Target: CRM domain-containing protein, from Bacteria.

Target sequence: MLTGKQKRFLRAQANVLRPLMQIGKNELTDNFLKQLLPALEKRELIKISILQNTDLTPKQVAQWLVDQNLDLEVPQTIGHSLLVYRPASKEKYQVISKKVQAI

Starting binder, the first template: MSAEEAGREFNELGEKFDIDVNLDVDENGKVRHLQVIVGDDDPDAKEIEIEIRNAEEFREKLEELRDRFRDEHGVELPEEFLEELDEIMERQFQ

Here is the predicted structure of the unmutated complex.
Amino acid sequence: MLTGKQKRFLRAQANVLRPLMQIGKNELTDNFLKQLLPALEKRELIKISILQNTDLTPKQVAQWLVDQNLDLEVPQTIGHSLLVYRPASKEKYQVISKKVQAI
Amino acid sequence: MSAEEAGREFNELGEKFDIDVNLDVDENGKVRHLQVIVGDDDPDAKEIEIEIRNAEEFREKLEELRDRFRDEHGVELPEEFLEELDEIMERQFQ
């Protein structure tokens, strides 16, 4: 579980991130997770944008992701975007998570 | 300004004032939303989110942010916070 200082750090790092992935109508699916999880393993911190062709909100997508019980966190929702964090399992990808752990 | 350096500046700003600054940046690197939260992890946290259409209106939007925190939450954002935020935004997003 992330502390408030750790979440602030992640949000601050994310302020210059462009969205890596997009999600639209009917894309809260296992296929989306199959794309998301490998990307999270390599990057640990990903910004997802929600296409404006749907009524999904960032908070609804965040809740759905948390409900999947995949050891991921959503430290930021803003505008049409959400920030997703999952520490990498492979040490070679543990860059942001190492910084988070030092806080 | 590098991405790592910008992240550090935003984090230091947030730690200094206990105010979180969140940005939504589009695929072209343009800031589209600014969200500011006072009292992070507090059940009574105060939050304002403002849409930004272009860089030219950014300083106008900072004044709107100040007014909305005062009017909606009774919170006066420190002038030094607004000045430092403006400086980071200018360096990072021009």
């Amino acid at each position: 579980m992330l502390t408030g200082k750790q979440k602030r750090f992640l949000r601050a790092q994310a302020n210059v991130l462009r969205p890596l992935m997009q999600i639209g109508k009917n894309e809260l699916t296992d296929n989306f997770l199959k794309q998301l999880l490998p990307a999270l393993e390599k990057r640990e911190l990903i910004k997802i944008s929600i296409l404006q062709n749907t009524d999904l909100t960032p908070k609804q997508v965040a809740q759905w992701l948390v409900d999947q019980n995949l050891d991921l966190e959503v430290p930021q929702t803003i505008g049409h975007s959400l920030l997703v964090y999952r520490p990498a399992s492979k040490e070679k990808y543990q860059v942001i998570s190492k910084k988070v752990q030092a806080i | 300004m590098s991405a790592e350096e910008a992240g550090r500046e935003f984090n230091e700003l947030g730690e200094k004032f206990d105010i979180d600054v969140n940005l939504d940046v589009d695929e072209n690197g343009k800031v589209r939303h600014l969200q500011v939260i006072v009292g992070d992890d507090d059940p009574d946290a105060k939050e304002i989110e403002i849409e930004i259409r272009n860089a030219e209106e950014f300083r106008e939007k900072l004044e709107e942010l100040r007014d909305r925190f005062r009017d909606e939450h009774g919170v006066e954002l420190p002038e030094e916070f607004l000045e430092e935020l403006d400086e980071i935004m200018e360096r990072q997003f021009q």

Every structure and outcome here is computed by a predictive model, and none has been tested in the laboratory.

### Step 1: positions 20 and 26

What happens when D20N and D26Q turn two binder acids into amides? In the template, the binder's Asp20 lies against the target's Arg8 and forms salt bridges with Arg8 and Arg11. Asp26 only grazes the target's Arg18 and Pro19.

The pair is expected to reduce affinity, so the template stays. Asn20 keeps just a hydrogen bond to Arg11, while Gln26 makes only slight contacts. A likely reason is that a neutral amide cannot replace a negative charge between two arginines.

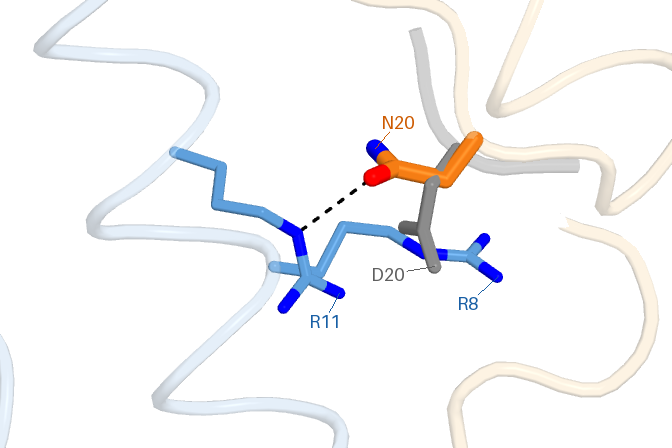
Close-up of D20N near the target's Arg8 and Arg11, with the old side chain gray, the new one orange and target residues blue. In every panel, a dashed line is a polar contact in that particular model; the discussion ignores those that don't recur across predictions.

### Step 2: positions 4 and 41

Can the binder do without two more acids, through E4I and D41R? Glu4, on the first helix, forms a salt bridge with the target's Lys99. Asp41, in a loop, lightly touches Gly4.

Affinity is expected to stay about the same, and the template is kept. Ile4 has only faint contacts with Gln13 and Lys99. Arg41 rests on the target's Gly4 and Lys5 but sits near Arg8, a like charge. Perhaps the added contact and the repulsion offset each other.

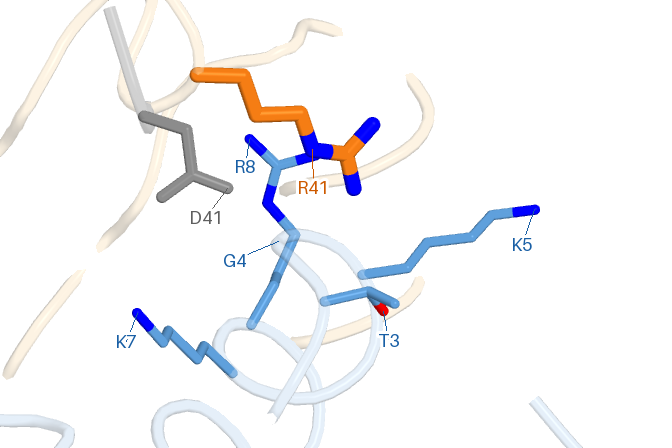
Close-up of D41R with the target's Thr3, Gly4, Lys5, Lys7 and Arg8.

### Step 3: positions 20, 21, 22 and 25

How does the first strand take four mutations at once: D20S, V21I, N22E and V25L? Asp20 pairs with the target's Arg8 and Arg11. Val21 gives a backbone hydrogen bond to Asn15, Asn22 packs on Arg11 and Gln76 and hydrogen-bonds to Gln76, and Val25 makes light contacts around Asn15 to Pro19 and Lys47.

This step is expected to reduce affinity, and the template stands. Glu22 gains a salt bridge with Arg11, yet Ser20 merely brushes Arg8 and Leu25 has no steady contact. The loss of charge at position 20 may outweigh the gain at 22, though the mutations are not separated.

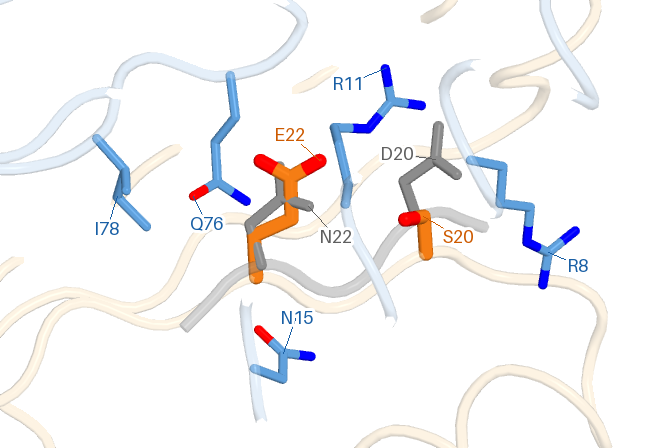
Close-up of N22E and D20S with the target's Arg8, Arg11, Asn15, Gln76 and Ile78.

### Step 4: positions 15, 20, 27 and 34

What if E15F, D20Q, E27A and L34F are combined? Glu15 forms salt bridges with the target's Lys5 and Arg8, and Asp20 with Arg8 and Arg11. Glu27 offers a backbone hydrogen bond to Arg18, and Leu34 sits lightly by Ile78.

The combination is expected to reduce affinity greatly; the template is unchanged. The model no longer places the binder reliably, so there are no new contacts to interpret. Removing three acids that face a basic surface probably contributes, but the share of each mutation is unknown.

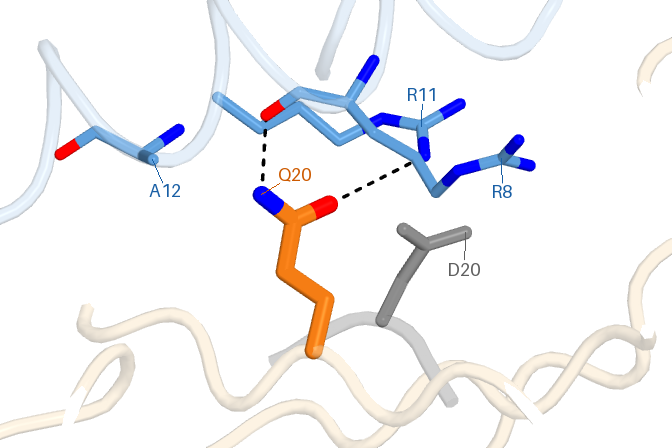
Close-up of D20Q with the target's Arg8, Arg11 and Ala12.

### Step 5: positions 23, 35, 40 and 49

Do L23V, Q35R, D40A and E49L disturb the strands? Leu23 packs on the target's Asn15 and makes backbone hydrogen bonds to Asn15 and Lys47. Gln35 packs on Ile78 and its side chain bonds to the backbone of Thr77. Asp40 forms a salt bridge with Arg8, and Glu49 packs on Ile78 while bonding to the backbone of Gly79.

Affinity is expected to hold about level, and the template remains. Val23 keeps the bond to Asn15 and packs on Val16. Arg35 repeats the contacts of Gln35, Leu49 still covers Ile78, and Ala40 rests on Arg8. Much of the contact surface survives, which may explain the small net effect.

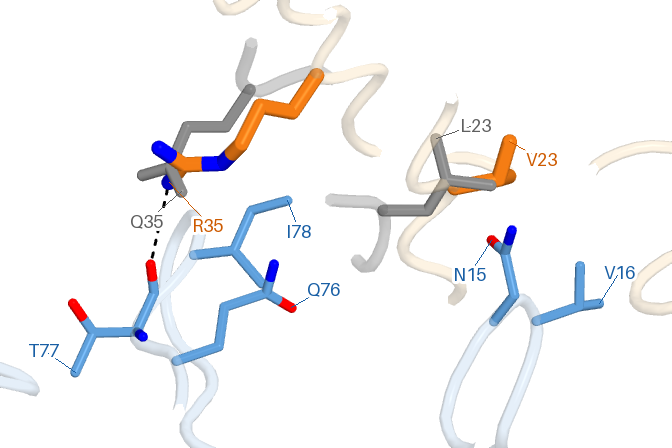
Close-up of L23V and Q35R with the target's Asn15, Val16, Gln76, Thr77 and Ile78.

### Step 6: positions 20, 25, 28 and 41

Where do D20S, V25P, N28D and D41Q lead? Asp20 again starts with its two arginine partners. Val25 and Asn28 touch the target lightly, the latter at Arg18, and Asp41 grazes Gly4.

The set is expected to reduce affinity, so the template carries on. Gln41 gains side-chain hydrogen bonds to the backbone of Gly4 and Lys5, and Pro25 packs on Asn15. Ser20, however, barely reaches Arg11. The missing charge at position 20 is a plausible cause, as new contacts elsewhere do not make up the difference.

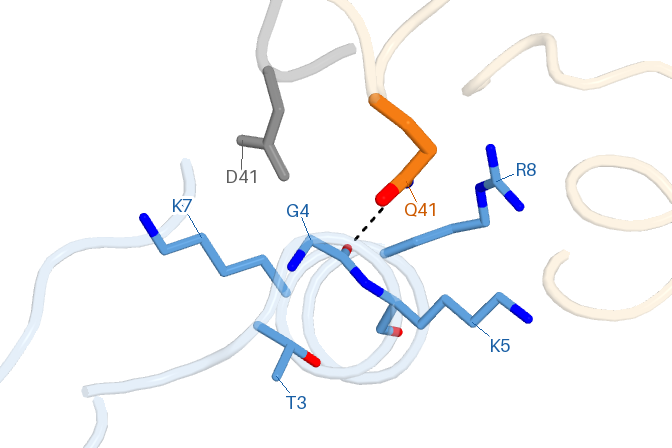
Close-up of D41Q with the target's Thr3, Gly4, Lys5, Lys7 and Arg8.

### Step 7: positions 10 and 49

Are small changes of side chain felt in F10Y and E49D? Phe10 packs on the target's Ala12 and Asn15. Glu49 packs on Ile78 and bonds to the backbone of Gly79.

Affinity is expected to be about unchanged, and the template stays in place. Tyr10 loses steady contact, and Asp49 only skims Ile78 and Gly79, while Glu4 now packs on Val16. Asp49 keeps the charge on a shorter side chain, which may be why its reach is less. The contacts alone do not explain why so little is lost overall.

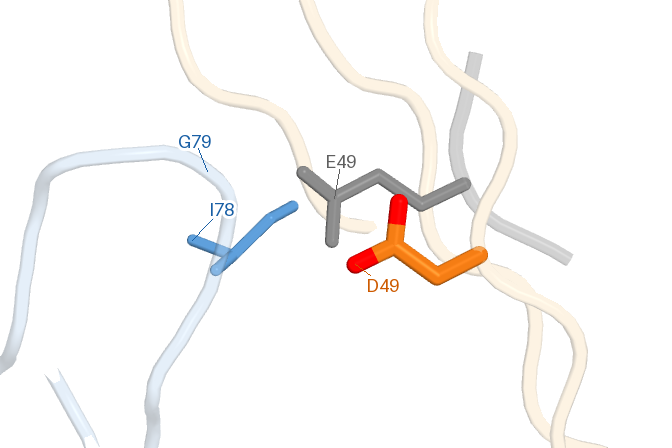
Close-up of E49D with the target's Ile78 and Gly79.

### Step 8: positions 22, 26, 34 and 49

Could N22F, D26N, L34E and E49R improve the strand face? Asn22 packs on the target's Arg11 and Gln76 and hydrogen-bonds to Gln76. Asp26 and Leu34 have faint contacts, and Glu49 holds Ile78 and the Gly79 backbone.

Together they are expected to reduce affinity greatly, leaving the template as it was. Phe22 packs on Arg11 but gives up Gln76. Arg49 bonds to the backbone of Thr77 instead, and Asp20 loses its salt bridge with Arg11. One likely factor is that phenylalanine cannot replace the side-chain hydrogen bond of asparagine.

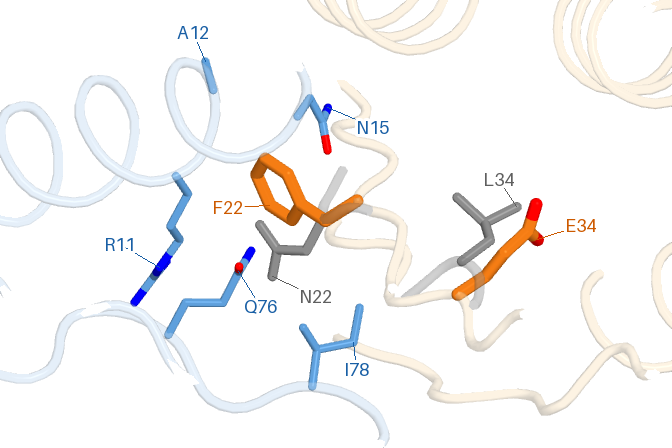
Close-up of N22F and L34E with the target's Arg11, Ala12, Asn15, Gln76 and Ile78.

### Step 9: positions 7, 23, 24 and 93

What do G7Q, L23F, D24N and F93D do together? Gly7 makes a backbone hydrogen bond to the target's Gln13, and Leu23 does the same to Asn15 and Lys47. Asp24 packs on Ile78 and bonds to the His80 backbone and to Ser81. Phe93 lies loosely by Asn15 and Val16.

They are expected to reduce affinity, and the template is retained. Gln7 gains contacts with Ala12, Asn15 and Val16, and Phe23 still packs on Asn15. Asn24, by contrast, keeps only weak contacts, and Asp93 none. Losing the charge at position 24 may matter, but no mutation is isolated.

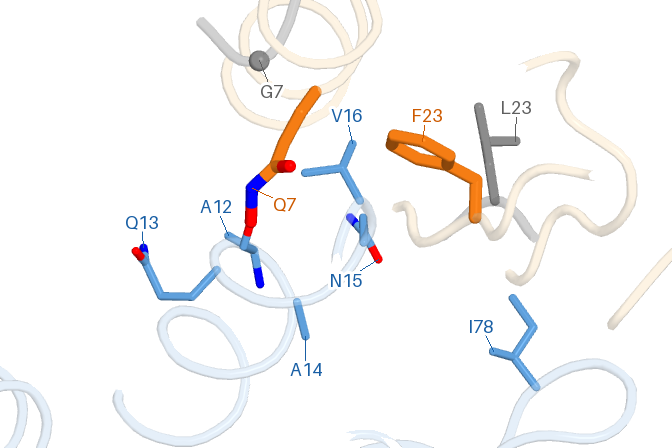
Close-up of G7Q and L23F, the old binder laid onto the new pose, with the target's Ala12, Gln13, Ala14, Asn15, Val16 and Ile78.

### Step 10: positions 22 and 25

Does the first strand need its side chains at N22G and V25I? Asn22 packs on the target's Arg11 and Gln76, with a hydrogen bond to Gln76. Val25 touches several residues lightly.

The pair is expected to enhance affinity and becomes the new template. Gly22 makes only slight contacts, and Ile25 has no steady one. Elsewhere, Glu4 packs on Val16, Asp24 on Gly79 and Asp40 on Gly4. These small gains may help, but the contacts do not fully explain the result.

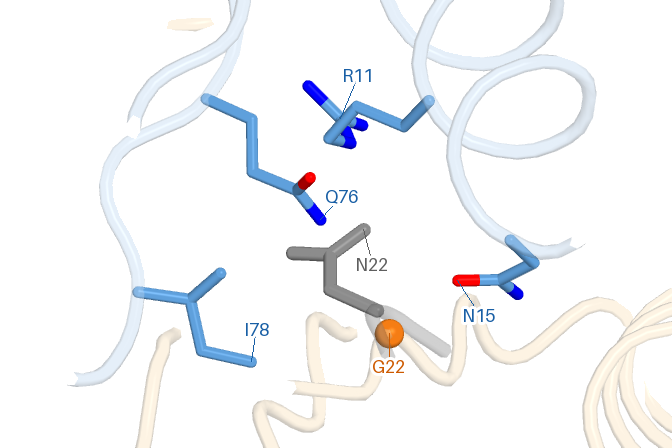
Close-up of N22G with the target's Arg11, Asn15, Gln76 and Ile78.

### Step 11: positions 35 and 49

Would an aromatic and a basic residue suit the neighboring strands, as in Q35Y and E49R? Gln35 packs on the target's Ile78 and its side chain bonds to the Thr77 backbone. Glu49 also packs on Ile78 and bonds to the Gly79 backbone.

This step is expected to reduce affinity greatly, and the template from step 10 continues. No dependable placement of the binder emerges, so new contacts cannot be read. Tyrosine's bulk may be hard to fit where glutamine sat, but the reversed charge at 49 is an equally open explanation.

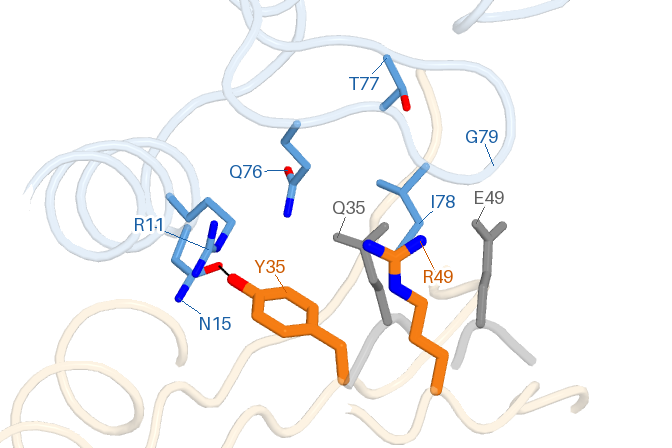
Close-up of Q35Y and E49R with the target's Arg11, Asn15, Gln76, Thr77, Ile78 and Gly79.

### Step 12: positions 20, 23, 45 and 57

How do D20E, L23Q, A45E and E57D act as a set? In this template Asp20 packs on the target's Arg8 and pairs with Arg11. Leu23 packs on Asn15 and makes a backbone hydrogen bond to it. Ala45 and Glu57 have no steady contact.

The set is expected to enhance affinity and is carried forward. Glu20 packs on both arginines and keeps its salt bridge with Arg11, which Glu45 now joins. Gln23 adds a side-chain hydrogen bond to the Asn15 backbone. More negative charge near Arg11 is a reasonable explanation, though credit cannot be divided.

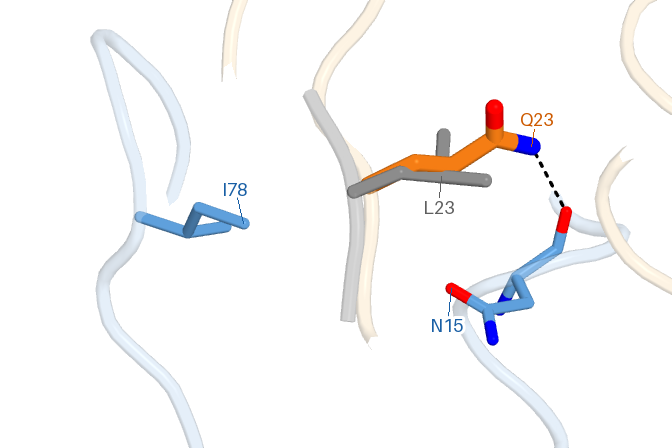
Close-up of L23Q with the target's Asn15 and Ile78.

### Step 13: positions 3, 18, 20 and 45

What follows from A3L, D18E, E20M and E45R? Ala3 is barely in contact with the target's Asn15. Asp18 pairs with Arg8, while Glu20 and Glu45 both pair with Arg11.

The mutations are expected to reduce affinity, so the template holds. Leu3 packs on Arg18, but Glu18 loses steady contact, Met20 keeps only packing on Arg11, and Arg45 sits close to Arg11. Lost attraction and added repulsion around the arginines probably contribute.

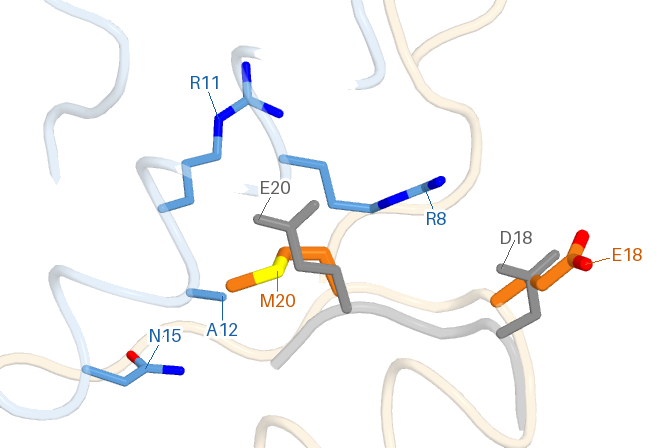
Close-up of E20M and D18E with the target's Arg8, Arg11, Ala12 and Asn15.

### Step 14: positions 15, 24, 33 and 41

Can E15Y, D24E, H33N and D41W be absorbed? Glu15 now barely touches the target's Arg8. Asp24 packs on Ile78 and Gly79 and bonds to the His80 backbone and Ser81. His33 packs on the same Ile78 and Gly79, and Asp41 bonds to the Gly4 backbone.

A large reduction in affinity is expected, and the template does not change. The binder has no reliable modelled position. Glu24 keeps the charge but is longer, so size may matter there; the two bulky aromatics could equally be responsible.

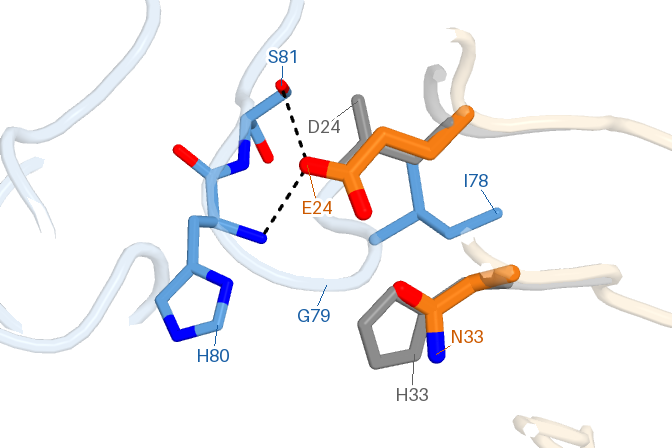
Close-up of D24E and H33N with the target's Ile78, Gly79, His80 and Ser81.

### Step 15: positions 18 and 40

Is charge needed in the loops changed by D18S and D40N? Asp18 forms a salt bridge with the target's Arg8, and Asp40 lightly touches Gly4.

Losing both charges is expected to reduce affinity greatly; the template is kept. Ser18 still hydrogen-bonds to Arg8 and packs on it, but the whole binder shifts. Asn11 loses its contacts with Ala12 and its hydrogen bond to Asn15, even as Asp41 and Glu47 gain salt bridges. A neutral serine probably holds Arg8 less strongly than aspartate.

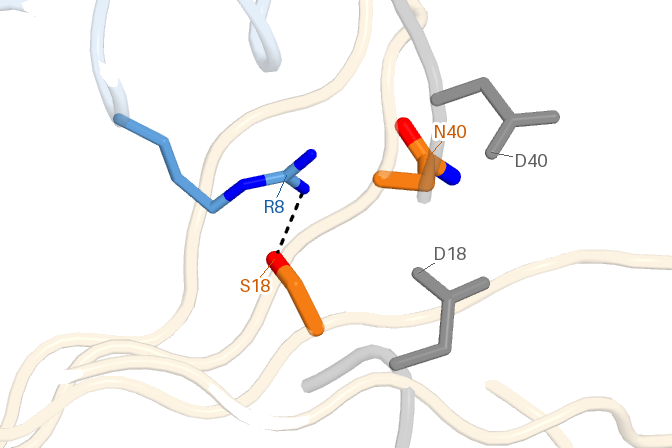
Close-up of D18S and D40N, the old binder laid onto the new pose, with the target's Arg8.

### Step 16: positions 8, 20, 35 and 45

What becomes of the interface with R8Q, E20N, Q35V and E45L? The binder's own Arg8 only brushes the target's Val16. Glu20 and Glu45 pair with the target's Arg11. Gln35 packs on Ile78 and hydrogen-bonds to Gln76 and the Thr77 backbone.

The group is expected to reduce affinity greatly, and the template persists. Asn20 and Leu45 lose the salt bridges, while Val35 keeps its packing but not its hydrogen bonds. Swapping charged and polar groups for neutral or greasy ones likely weakens the hold on Arg11 and the strand.

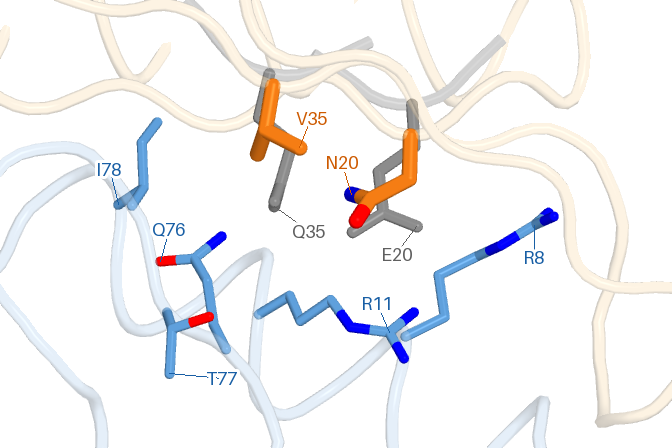
Close-up of Q35V and E20N with the target's Arg8, Arg11, Gln76, Thr77 and Ile78.

### Step 17: positions 14, 18, 20 and 40

And if lysines arrive, with G14K, D18G, E20K and D40P? Gly14 makes a backbone hydrogen bond to the target's Arg8, and Asp18 pairs with Arg8. Glu20 packs on Arg8 and Arg11, pairing with the latter. Asp40 grazes Gly4.

Affinity is expected to fall by a large margin, so the template endures. Lys14 and Lys20 both pack on Arg8 despite the like charge, and Gly18 and Pro40 have no steady contact. Repulsion between positive groups is the probable reason.

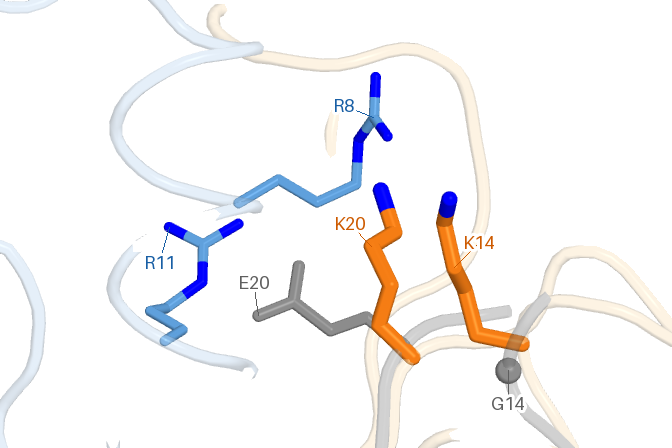
Close-up of E20K and G14K with the target's Arg8 and Arg11.

### Step 18: positions 19, 20, 40 and 49

Can an acid at one position make up for bases at others, in I19L, E20R, D40E and E49K? Ile19 and Asp40 touch the target's Arg8 and Gly4 lightly. Glu20 pairs with Arg11, and Glu49 packs on Ile78 and bonds to the Gly79 backbone.

The answer is no: a large reduction in affinity is expected, and the template stays. Glu40 does gain salt bridges with Arg8 and Arg11, but Arg20 sits near Arg8, and Lys49 moves to the Thr77 backbone. Like charges at position 20 probably cost more than Glu40 returns.

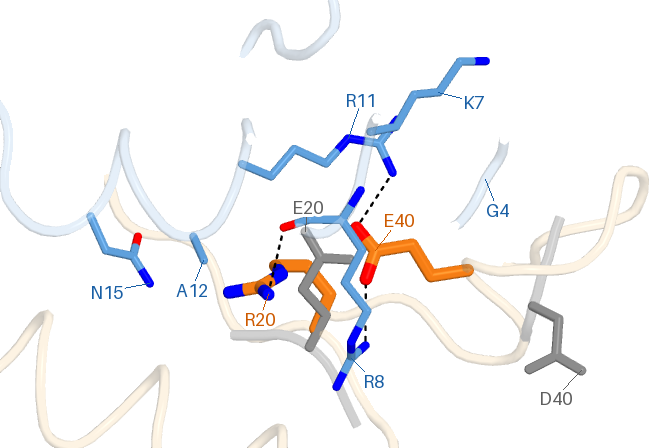
Close-up of E20R and D40E with the target's Gly4, Lys7, Arg8, Arg11, Ala12 and Asn15.

### Step 19: positions 25, 60, 90 and 93

Do residues away from the target matter, as in I25A, E60R, E90Q and F93Y? None of the four old side chains has steady contact with the target.

The set is expected to enhance affinity and enters the template. The new residues make no steady contact either, and Gln35 even loses its hydrogen bond to Gln76. Contacts therefore do not explain the gain; an effect on the binder itself is possible but unproven.

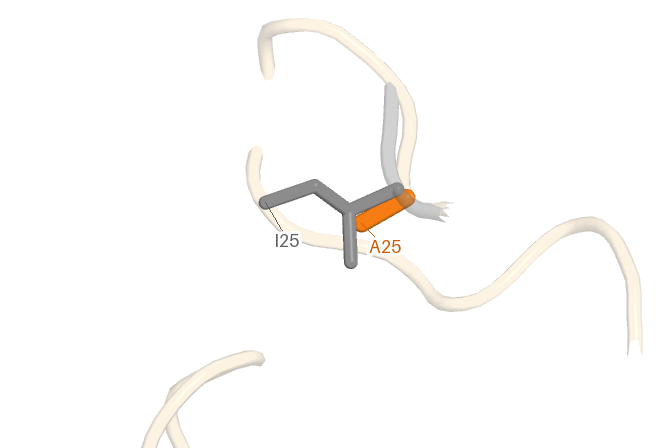
Close-up of I25A, with no target residue close enough to be drawn.

The template after step 19 is the best design overall, with a predicted affinity far better than the start's. Whether it really binds is unknown.

Final design: MSAEEAGREFNELGEKFDIEVGQDADENGKVRHLQVIVGDDDPDEKEIEIEIRNAEDFRRKLEELRDRFRDEHGVELPEEFLEELDEIMQRQYQ

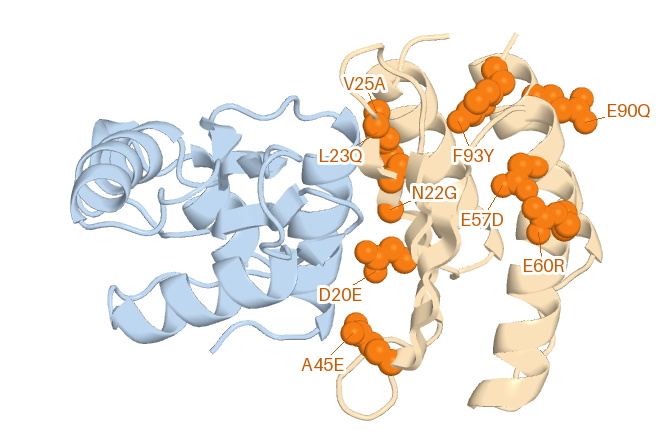
The whole final complex, target pale blue and binder pale orange, with side chains that differ from the start as orange spheres.

### What this target wants from a binder

The predictions favor negative charge facing the target's Arg8 and Arg11. Position 20 is the clearest case: every neutral or basic replacement there comes in a set expected to reduce affinity, while glutamate belongs to one expected to enhance it. Aspartate at 18 looks valuable too, since glutamate, serine and glycine all appear in losing sets. Glutamate at 45 fits the same pattern.

Beside the target's Ile78 to Ser81, the predictions favor keeping Asp24, His33 and Gln35. Arginine at 35 is tolerated in one set, but tyrosine and valine occur in sets with large losses. At 49, leucine and aspartate are tolerated, while arginine and lysine appear only in sets with large losses.

Along the first strand, glycine at 22 and glutamine at 23 accompany gains, the latter with a polar link to Asn15. Position 25 needs no steady contact.

What to avoid, then, is positive charge near the two arginines and bulky aromatics in place of the polar residues at 15, 22 and 35. Most mutations came in groups, so these lessons are leanings, not proofs.